Biochemist: Which surface of the target, an anti-sigma factor antagonist from Amycolatopsis, does this 64-residue minibinder cover?

Target: MSSFEPRDPVAHVDEAVEDLPGATLVRVSGELDHLTAPAFEAVALPAARQCRTRLVIDLSEVGFLTSAGIAVVLAAGTEAPGRVHVVAGTGFTRRSLEITGAQDVVRLWDTRDEALAAD

Starting binder: SDDEELLEILALLRDAEPKMSEEYFERLIEIVENSPALDEEEKEKIKSYLTRRYRYYQELKRRQ

Predicted complex (target, then binder):
């Protein structure tokens, strides 16, 4: 069984987790699709289960988002009802989240500063 | 509506990702190019993504 995998020029996600006063911040960059969603999920769901106040998922640096990435966002919202805040900006990422009804499960924000200042 | 068309595009992208034949890829590119729900920047971003993903799967098939 080969351990070689071709380099994936599309599916690249960098996650950074930061504990702040009153929030856990997860910053995501790259593209969220079926190949990268598992890596995002492995960070986002534990963060949602462990957060005591709120979880802020910052997608403002995400270049492209598909249904697979949206599903992880919704799952996080289900794990931490009322506590998940998503920074989506104003472009295609925001439109995609809104059209799927994500605002019924998570709170959407244009900027990280707004999401962190919420209350 | 633009919302309904965007949802259709998102669903097509979901269905295409694991198995993208050349015919299906070309069809998706045509749908994106002709969509009234997307502006030119969005069309280019989606087409660029589809092309990179298609090349990735073609490379995986070649290694079989």
């Amino acid at each position: 069984m080969s351990s070689f995998e071709p380099r994936d020029p599309v599916a690249h996600v960098d996650e950074a987790v930061e504990d702040l006063p009153g929030a856990t911040l997860v910053r995501v960059s790259g593209e969220l699709d079926h190949l990268t969603a598992p890596a995002f999920e492995a960070v986002a769901l534990p963060a949602a289960r462990q957060c005591r106040t709120r979880l802020v998922i910052d997608l403002s640096e995400v270049g492209f988002l598909t249904s697979a990435g949206i599903a992880v966002v919704l799952a996080a919202g289900t794990e931490a009802p009322g506590r998940v805040h998503v920074v989506a900006g104003t472009g295609f990422t925001r439109r995609s989240l809104e059209i799927t009804g994500a605002q019924d499960v998570v709170r959407l924000w244009d900027t990280r500063d707004e999401a962190l200042a919420a209350d | 509506s633009d919302d309904e068309e965007l949802l259709e595009i998102l669903a097509l992208l979901r269905d295409a990702e694991p198995k993208m034949s050349e015919e299906y890829f070309e069809r998706l590119i045509e749908i994106v190019e002709n969509s009234p729900a997307l502006d030119e920047e969005e069309k280019e971003k989606i087409k660029s993504y589809l092309t990179r993903r298609y090349r990735y799967y073609q490379e995986l098939k070649r290694r079989q």

Structural biologist: Binder helices 1 and 3 cover a largely hydrophobic helical patch around target Phe92, Arg95, Ser96 and Ile99, plus loops carrying Glu31, Asp33, His34, Leu35, Phe64 and Thr66. All structures and binding outcomes here are computed, not measured. In each contact, the binder residue comes first and its target partners follow.

Biochemist: Binder Glu17, in helix 1, hydrogen-bonds to target Thr66 and the His34 backbone. What does Glu17Ser do?

Structural biologist: It is predicted to be tolerated, with no gain, so the starting design remains the incumbent. The short serine only grazes His34, suggesting those bonds are dispensable in this design.

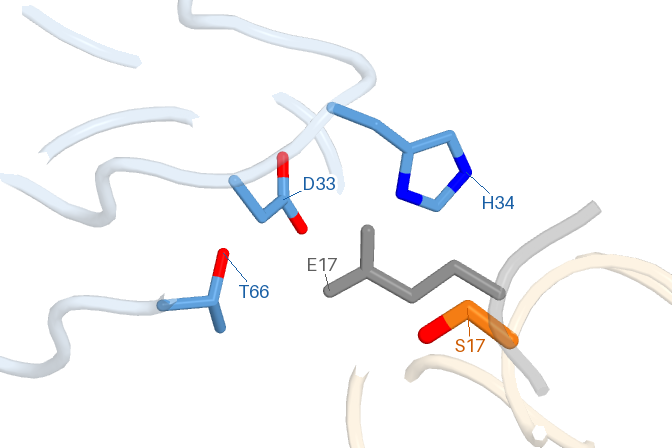
Glu17Ser, with the old side chain gray, the new one orange, and target Asp33, His34 and Thr66 blue. The close-ups each come from a single predicted structure, whose polar contacts are dashed; the text goes by what most predictions agree on, which may be fewer bonds.

Biochemist: In helix 3, Tyr49 touches target Asp33, Phe64 and Thr66, Arg53 touches Asp33 and Leu35, and Tyr56 touches Pro6 and Leu35. What about Tyr49Gln/Arg53Gln/Tyr56Ile?

Structural biologist: This candidate is expected to reduce affinity. It cannot be placed reliably; lost aromatic packing and a lost salt bridge to Asp33 are possible causes.

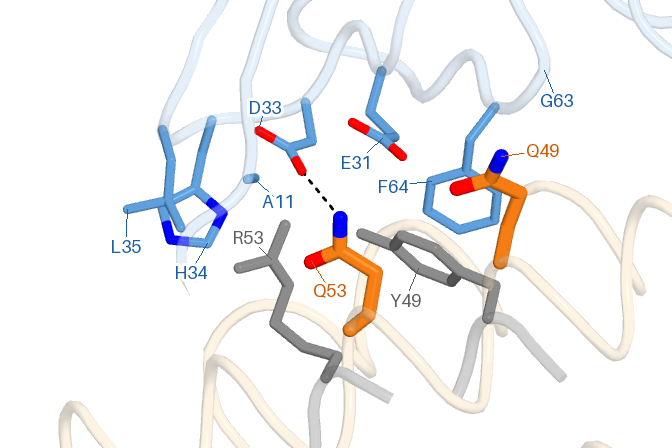
Tyr49Gln and Arg53Gln near target Asp33, Leu35 and Phe64.

Biochemist: And Leu7Lys/Glu42Asp? Leu7 rests on target Ile99, while Glu42 forms a salt bridge with Arg95.

Structural biologist: The modelled interface holds level, and the incumbent stays. Lys7 still reaches Ile99, probably through its hydrocarbon stem. Asp42 trades the bridge for packing and a backbone hydrogen bond at Phe92, which may compensate.

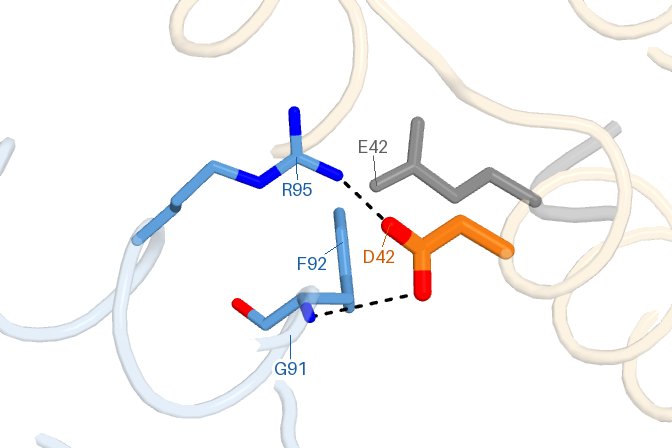
Glu42Asp beside target Gly91, Phe92 and Arg95.

Biochemist: Leu6 lies against target Phe92 and Arg95, Leu7 against Ile99, and Tyr56 against Pro6 and Leu35. How does Leu6Phe/Leu7Phe/Tyr56Glu fare?

Structural biologist: It is expected to enhance affinity and becomes the incumbent. Phe6 extends its reach to Ser96 and Ile99, Phe7 keeps Ile99, and Glu56 meets Pro9. Fuller coverage of the helical patch may explain this, though no substitution is isolated.

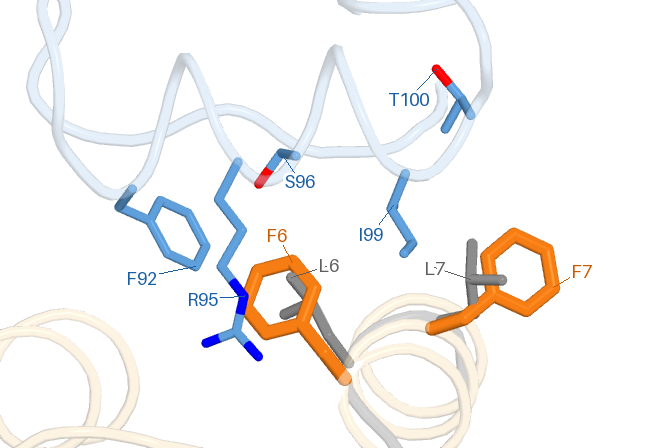
Leu6Phe and Leu7Phe with target Phe92, Arg95, Ser96, Ile99 and Thr100.

Biochemist: Phe6 now spans that patch, and Arg53 pairs with target Glu31 and Asp33. What follows from Phe6Glu/Arg53His?

Structural biologist: The modelled interface deteriorates sharply, leaving no trustworthy placement. A carboxylate would be costly to bury in the patch, and histidine, mostly neutral, would replace arginine's charge poorly. Either could contribute.

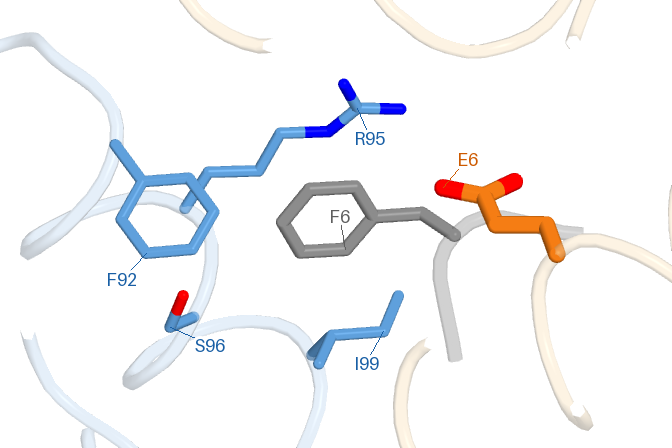
Phe6Glu overlaid on the incumbent's pose, near target Phe92, Arg95, Ser96 and Ile99.

Biochemist: And Glu17Trp/Arg52His/Arg53Met? Glu17 bonds to target His34 and Thr66, Arg52 to Glu31, and Arg53 to Glu31 and Asp33.

Structural biologist: It is predicted to be severely damaging. The binder's position becomes uncertain, perhaps because so much polar pairing with the loops disappears together.

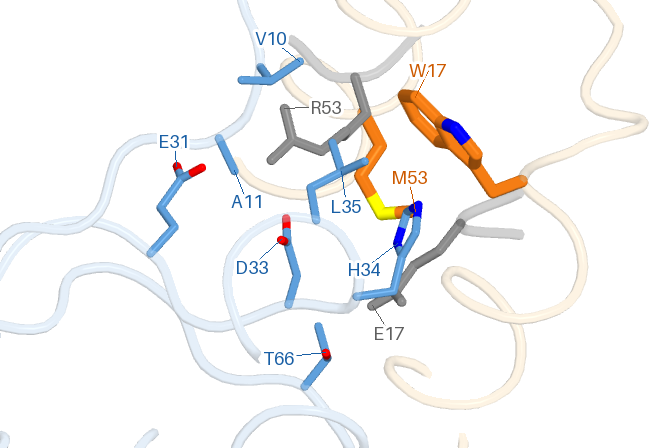
Glu17Trp and Arg53Met overlaid on the incumbent's pose, near target Glu31, Asp33, His34 and Thr66.

Biochemist: Ile46 contacts target Phe64 and Phe92; Tyr49 hydrogen-bonds to Asp33 and touches Glu31, Phe64 and Thr66. What about Ile46Val/Tyr49Trp?

Structural biologist: Predicted affinity is essentially unchanged, so the pair is not adopted. Val46 retains both phenylalanines and Trp49 keeps all but Glu31, as seems reasonable for conservative substitutions.

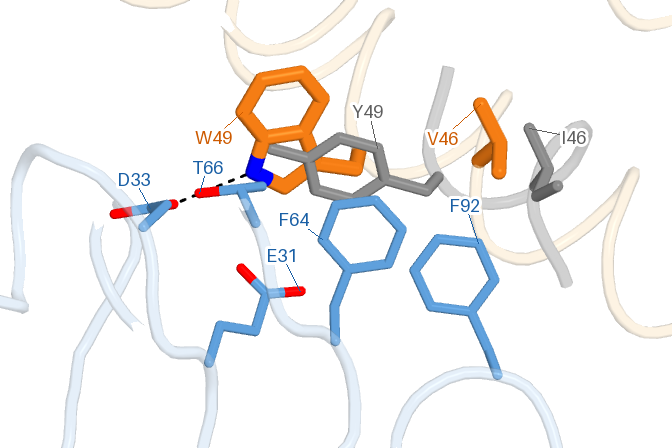
Ile46Val/Tyr49Trp among target Asp33, Phe64, Thr66 and Phe92.

Biochemist: And Tyr49Trp alone, starting from those same tyrosine contacts?

Structural biologist: It is predicted to be advantageous and is carried forward. The indole hydrogen-bonds to Asp33 and lies against Phe64 and Thr66, where its broader face may fit better. Shortening binder Ile46 apparently cancels that benefit in the previous candidate.

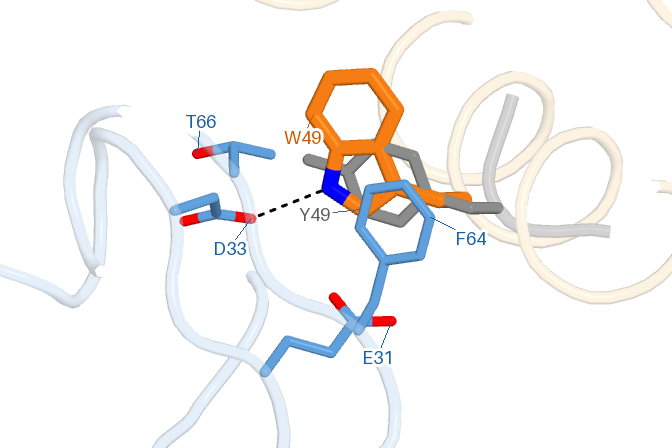
Tyr49Trp with target Glu31, Asp33, Phe64 and Thr66.

Biochemist: Binder Pro18 has no consistent partner, while Lys45 bonds to the target's Gly63 backbone and touches Phe64 and Phe92. What does Pro18His/Lys45Leu do?

Structural biologist: The modelled interface improves greatly, making this the incumbent. The contacts don't explain it: His18 finds no regular partner, Leu45 keeps only Phe92, and binder Arg53 loses its salt bridges. Removing proline may steady helix 1, or leucine may suit the aromatic surroundings better than lysine.

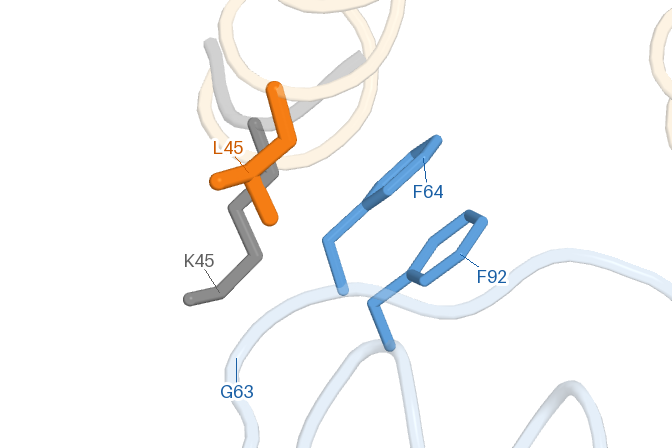
Lys45Leu beside target Gly63, Phe64 and Phe92.

Biochemist: Phe7 now touches target Ile99 and Thr100, Glu17 bonds to His34 and Thr66, and Glu56 bonds to His34 and touches Leu35. How about Phe7Leu/Glu17Gln/Glu56Tyr?

Structural biologist: It is expected to reduce affinity. Leu7 keeps only Ile99, Gln17 merely rests on His34, and Tyr56 meets Pro6 and Leu35. The missing hydrogen bonds are a plausible cause.

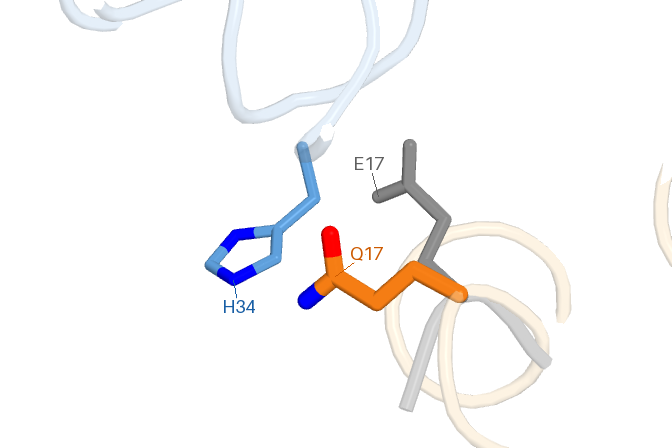
Glu17Gln beside target His34, with the incumbent overlaid on the candidate's pose.

Biochemist: What of Arg52Tyr/Glu56Trp, where Arg52 pairs with target Glu31 and Glu56 with His34?

Structural biologist: It is predicted to be damaging. Tyr52 settles on Val10 and Trp56 on Leu35, but this packing seemingly cannot replace the salt bridge and hydrogen bonding given up.

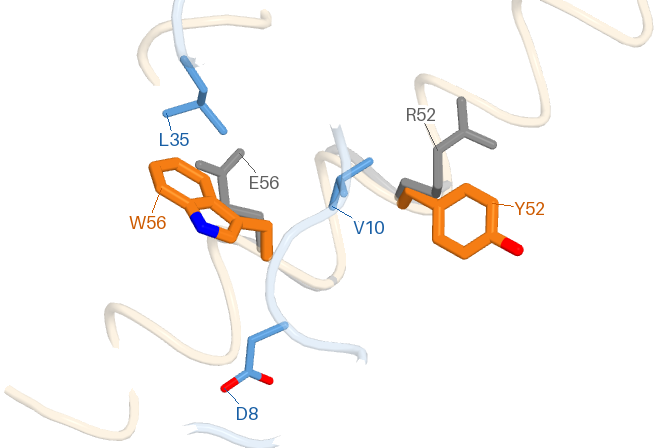
Arg52Tyr/Glu56Trp near target Asp8, Val10 and Leu35, with the incumbent overlaid on the candidate's pose.

Biochemist: Glu17 still bonds to target His34 and Thr66. How does Glu17Ser fare in this incumbent?

Structural biologist: Here the modelled interface deteriorates. Ser17 holds His34 through its own backbone but loses Thr66, and binder Leu13 leaves Phe64. Since the starting design tolerates this substitution, the value of glutamate's reach appears to depend on the surrounding sequence.

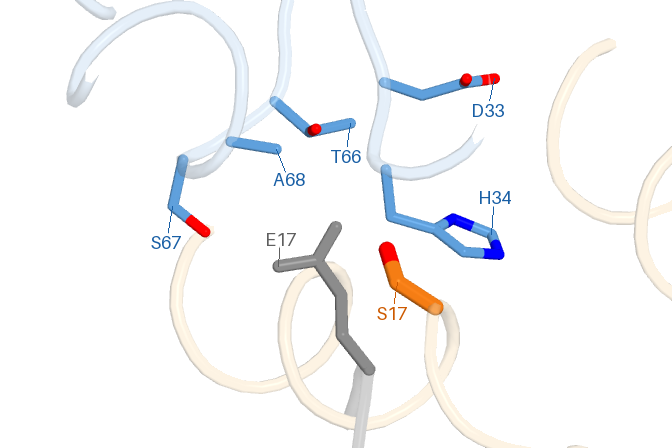
Glu17Ser with target Asp33, His34, Thr66 and Ser67.

Biochemist: Phe6 covers target Phe92, Arg95, Ser96 and Ile99, and Leu10 sits on Ser96. What about Phe6Tyr/Leu10Asn?

Structural biologist: It is expected to reduce affinity greatly. Tyr6 hydrogen-bonds to the Phe92 backbone and Asn10 to Ser96, while binder Ala37 loses its backbone bond to Arg95. The new bonds may not repay the cost of stripping water from polar groups.

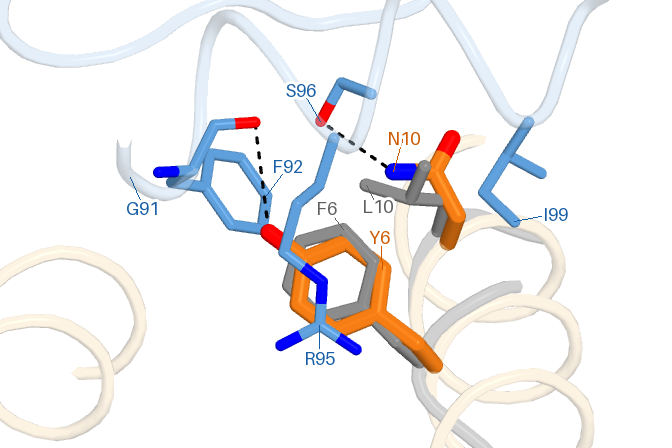
Phe6Tyr/Leu10Asn near target Phe92, Arg95 and Ser96, with the incumbent overlaid on the candidate's pose.

Biochemist: And Asp2Ser/Trp49Lys? Asp2 just brushes target Arg95; Trp49 engages Asp33, Phe64 and Thr66.

Structural biologist: This candidate is predicted to be highly damaging. Ser2 stays peripheral, while Lys49 gains salt bridges to Glu31 and Asp33 but loses Thr66. Removing the ring is the likelier cause, suggesting that charge pairing cannot replace aromatic packing here.

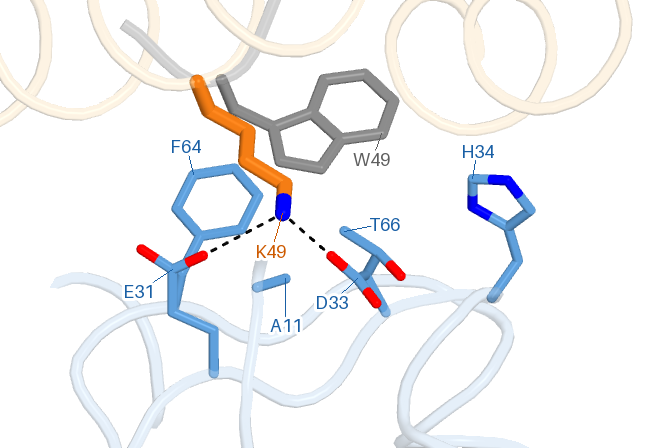
Trp49Lys among target Glu31, Asp33, Phe64 and Thr66.

Biochemist: Phe6 occupies the helical patch, Glu42 pairs with target Arg95, and Glu56 with His34. What does Phe6Tyr/Glu42Met/Glu56His do?

Structural biologist: The modelled interface deteriorates steeply. Tyr6 bonds to Ser96 and the Phe92 backbone, Met42 touches Gly91 and Phe92 without the salt bridge, and His56 shifts to Val10. A buried hydroxyl is again suspect, but so are the lost polar pairings.

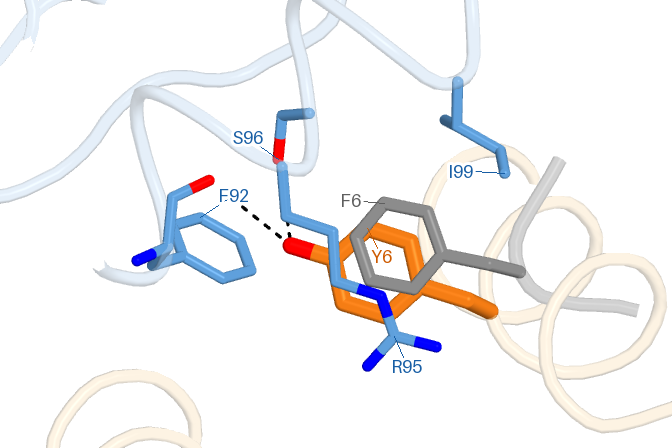
Phe6Tyr against target Phe92, Arg95, Ser96 and Ile99.

Biochemist: Arg14, in helix 1, leans on target Ser67. What about Arg14Leu?

Structural biologist: It is expected to reduce affinity. Leu14 still touches Ser67, so the contacts offer no explanation; this polar spot may simply prefer a polar neighbour.

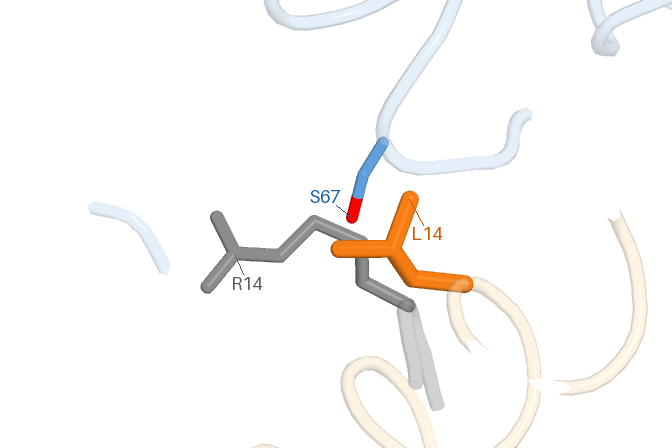
Arg14Leu beside target Ser67.

Biochemist: And Phe6Asp/Glu17Asp/Trp49His? Phe6 covers the helical patch, Glu17 reaches target His34 and Thr66, and Trp49 meets Asp33, Phe64 and Thr66.

Structural biologist: It is predicted to be severely damaging, and no dependable arrangement emerges. Smaller side chains probably undermine the fit at helix and loops together, though their separate effects are unknown.

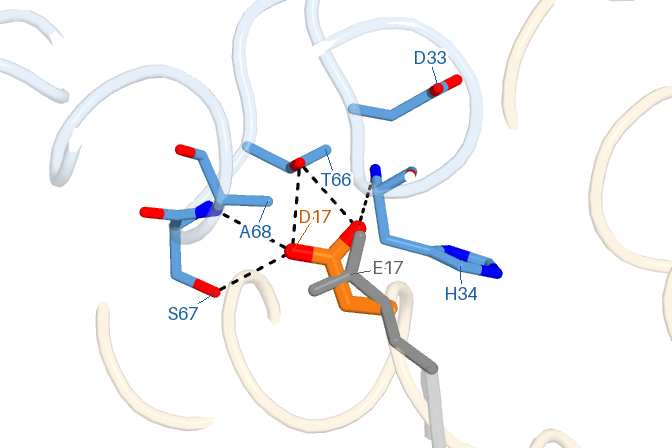
Glu17Asp near target Asp33, His34 and Thr66.

Biochemist: Which design comes out best overall?

Structural biologist: The incumbent carrying Leu6Phe/Leu7Phe/Pro18His/Lys45Leu/Tyr49Trp/Tyr56Glu. Together these are expected to enhance affinity greatly over the start, and the interface is predicted with confidence.

Final binder: SDDEEFFEILALLRDAEHKMSEEYFERLIEIVENSPALDEEEKELIKSWLTRRYREYQELKRRQ

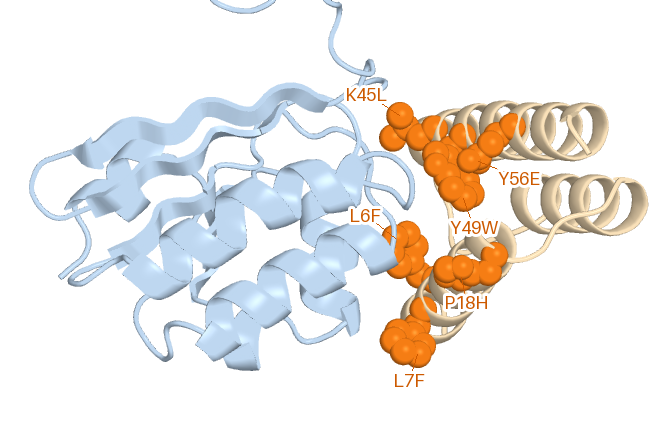
The final complex, with the target pale blue, the binder pale orange and side chains that differ from the start as orange spheres.

Biochemist: What does this target want from a binder?

Structural biologist: The predictions favor aromatic packing at both regions. Binder Phe6 and Phe7, supported by Leu10, Leu45 and Ile46, cover the helical patch, while Trp49 lies on target Phe64 and Thr66 and bonds to Asp33. Only the tryptophan's benefit is isolated; the largest predicted step belongs jointly to binder His18 and Leu45.

Around that core, they favor keeping polar side chains: binder Glu17 at target His34 and Thr66, Glu42 at Arg95, Arg52 at Glu31, Glu56 at His34, and Arg14 at Ser67. Judging mostly from combined substitutions, they disfavor acids or tyrosine at binder position 6, asparagine at 10, smaller polar residues at 49, and paired aromatics at 52 and 56, even where these create new contacts.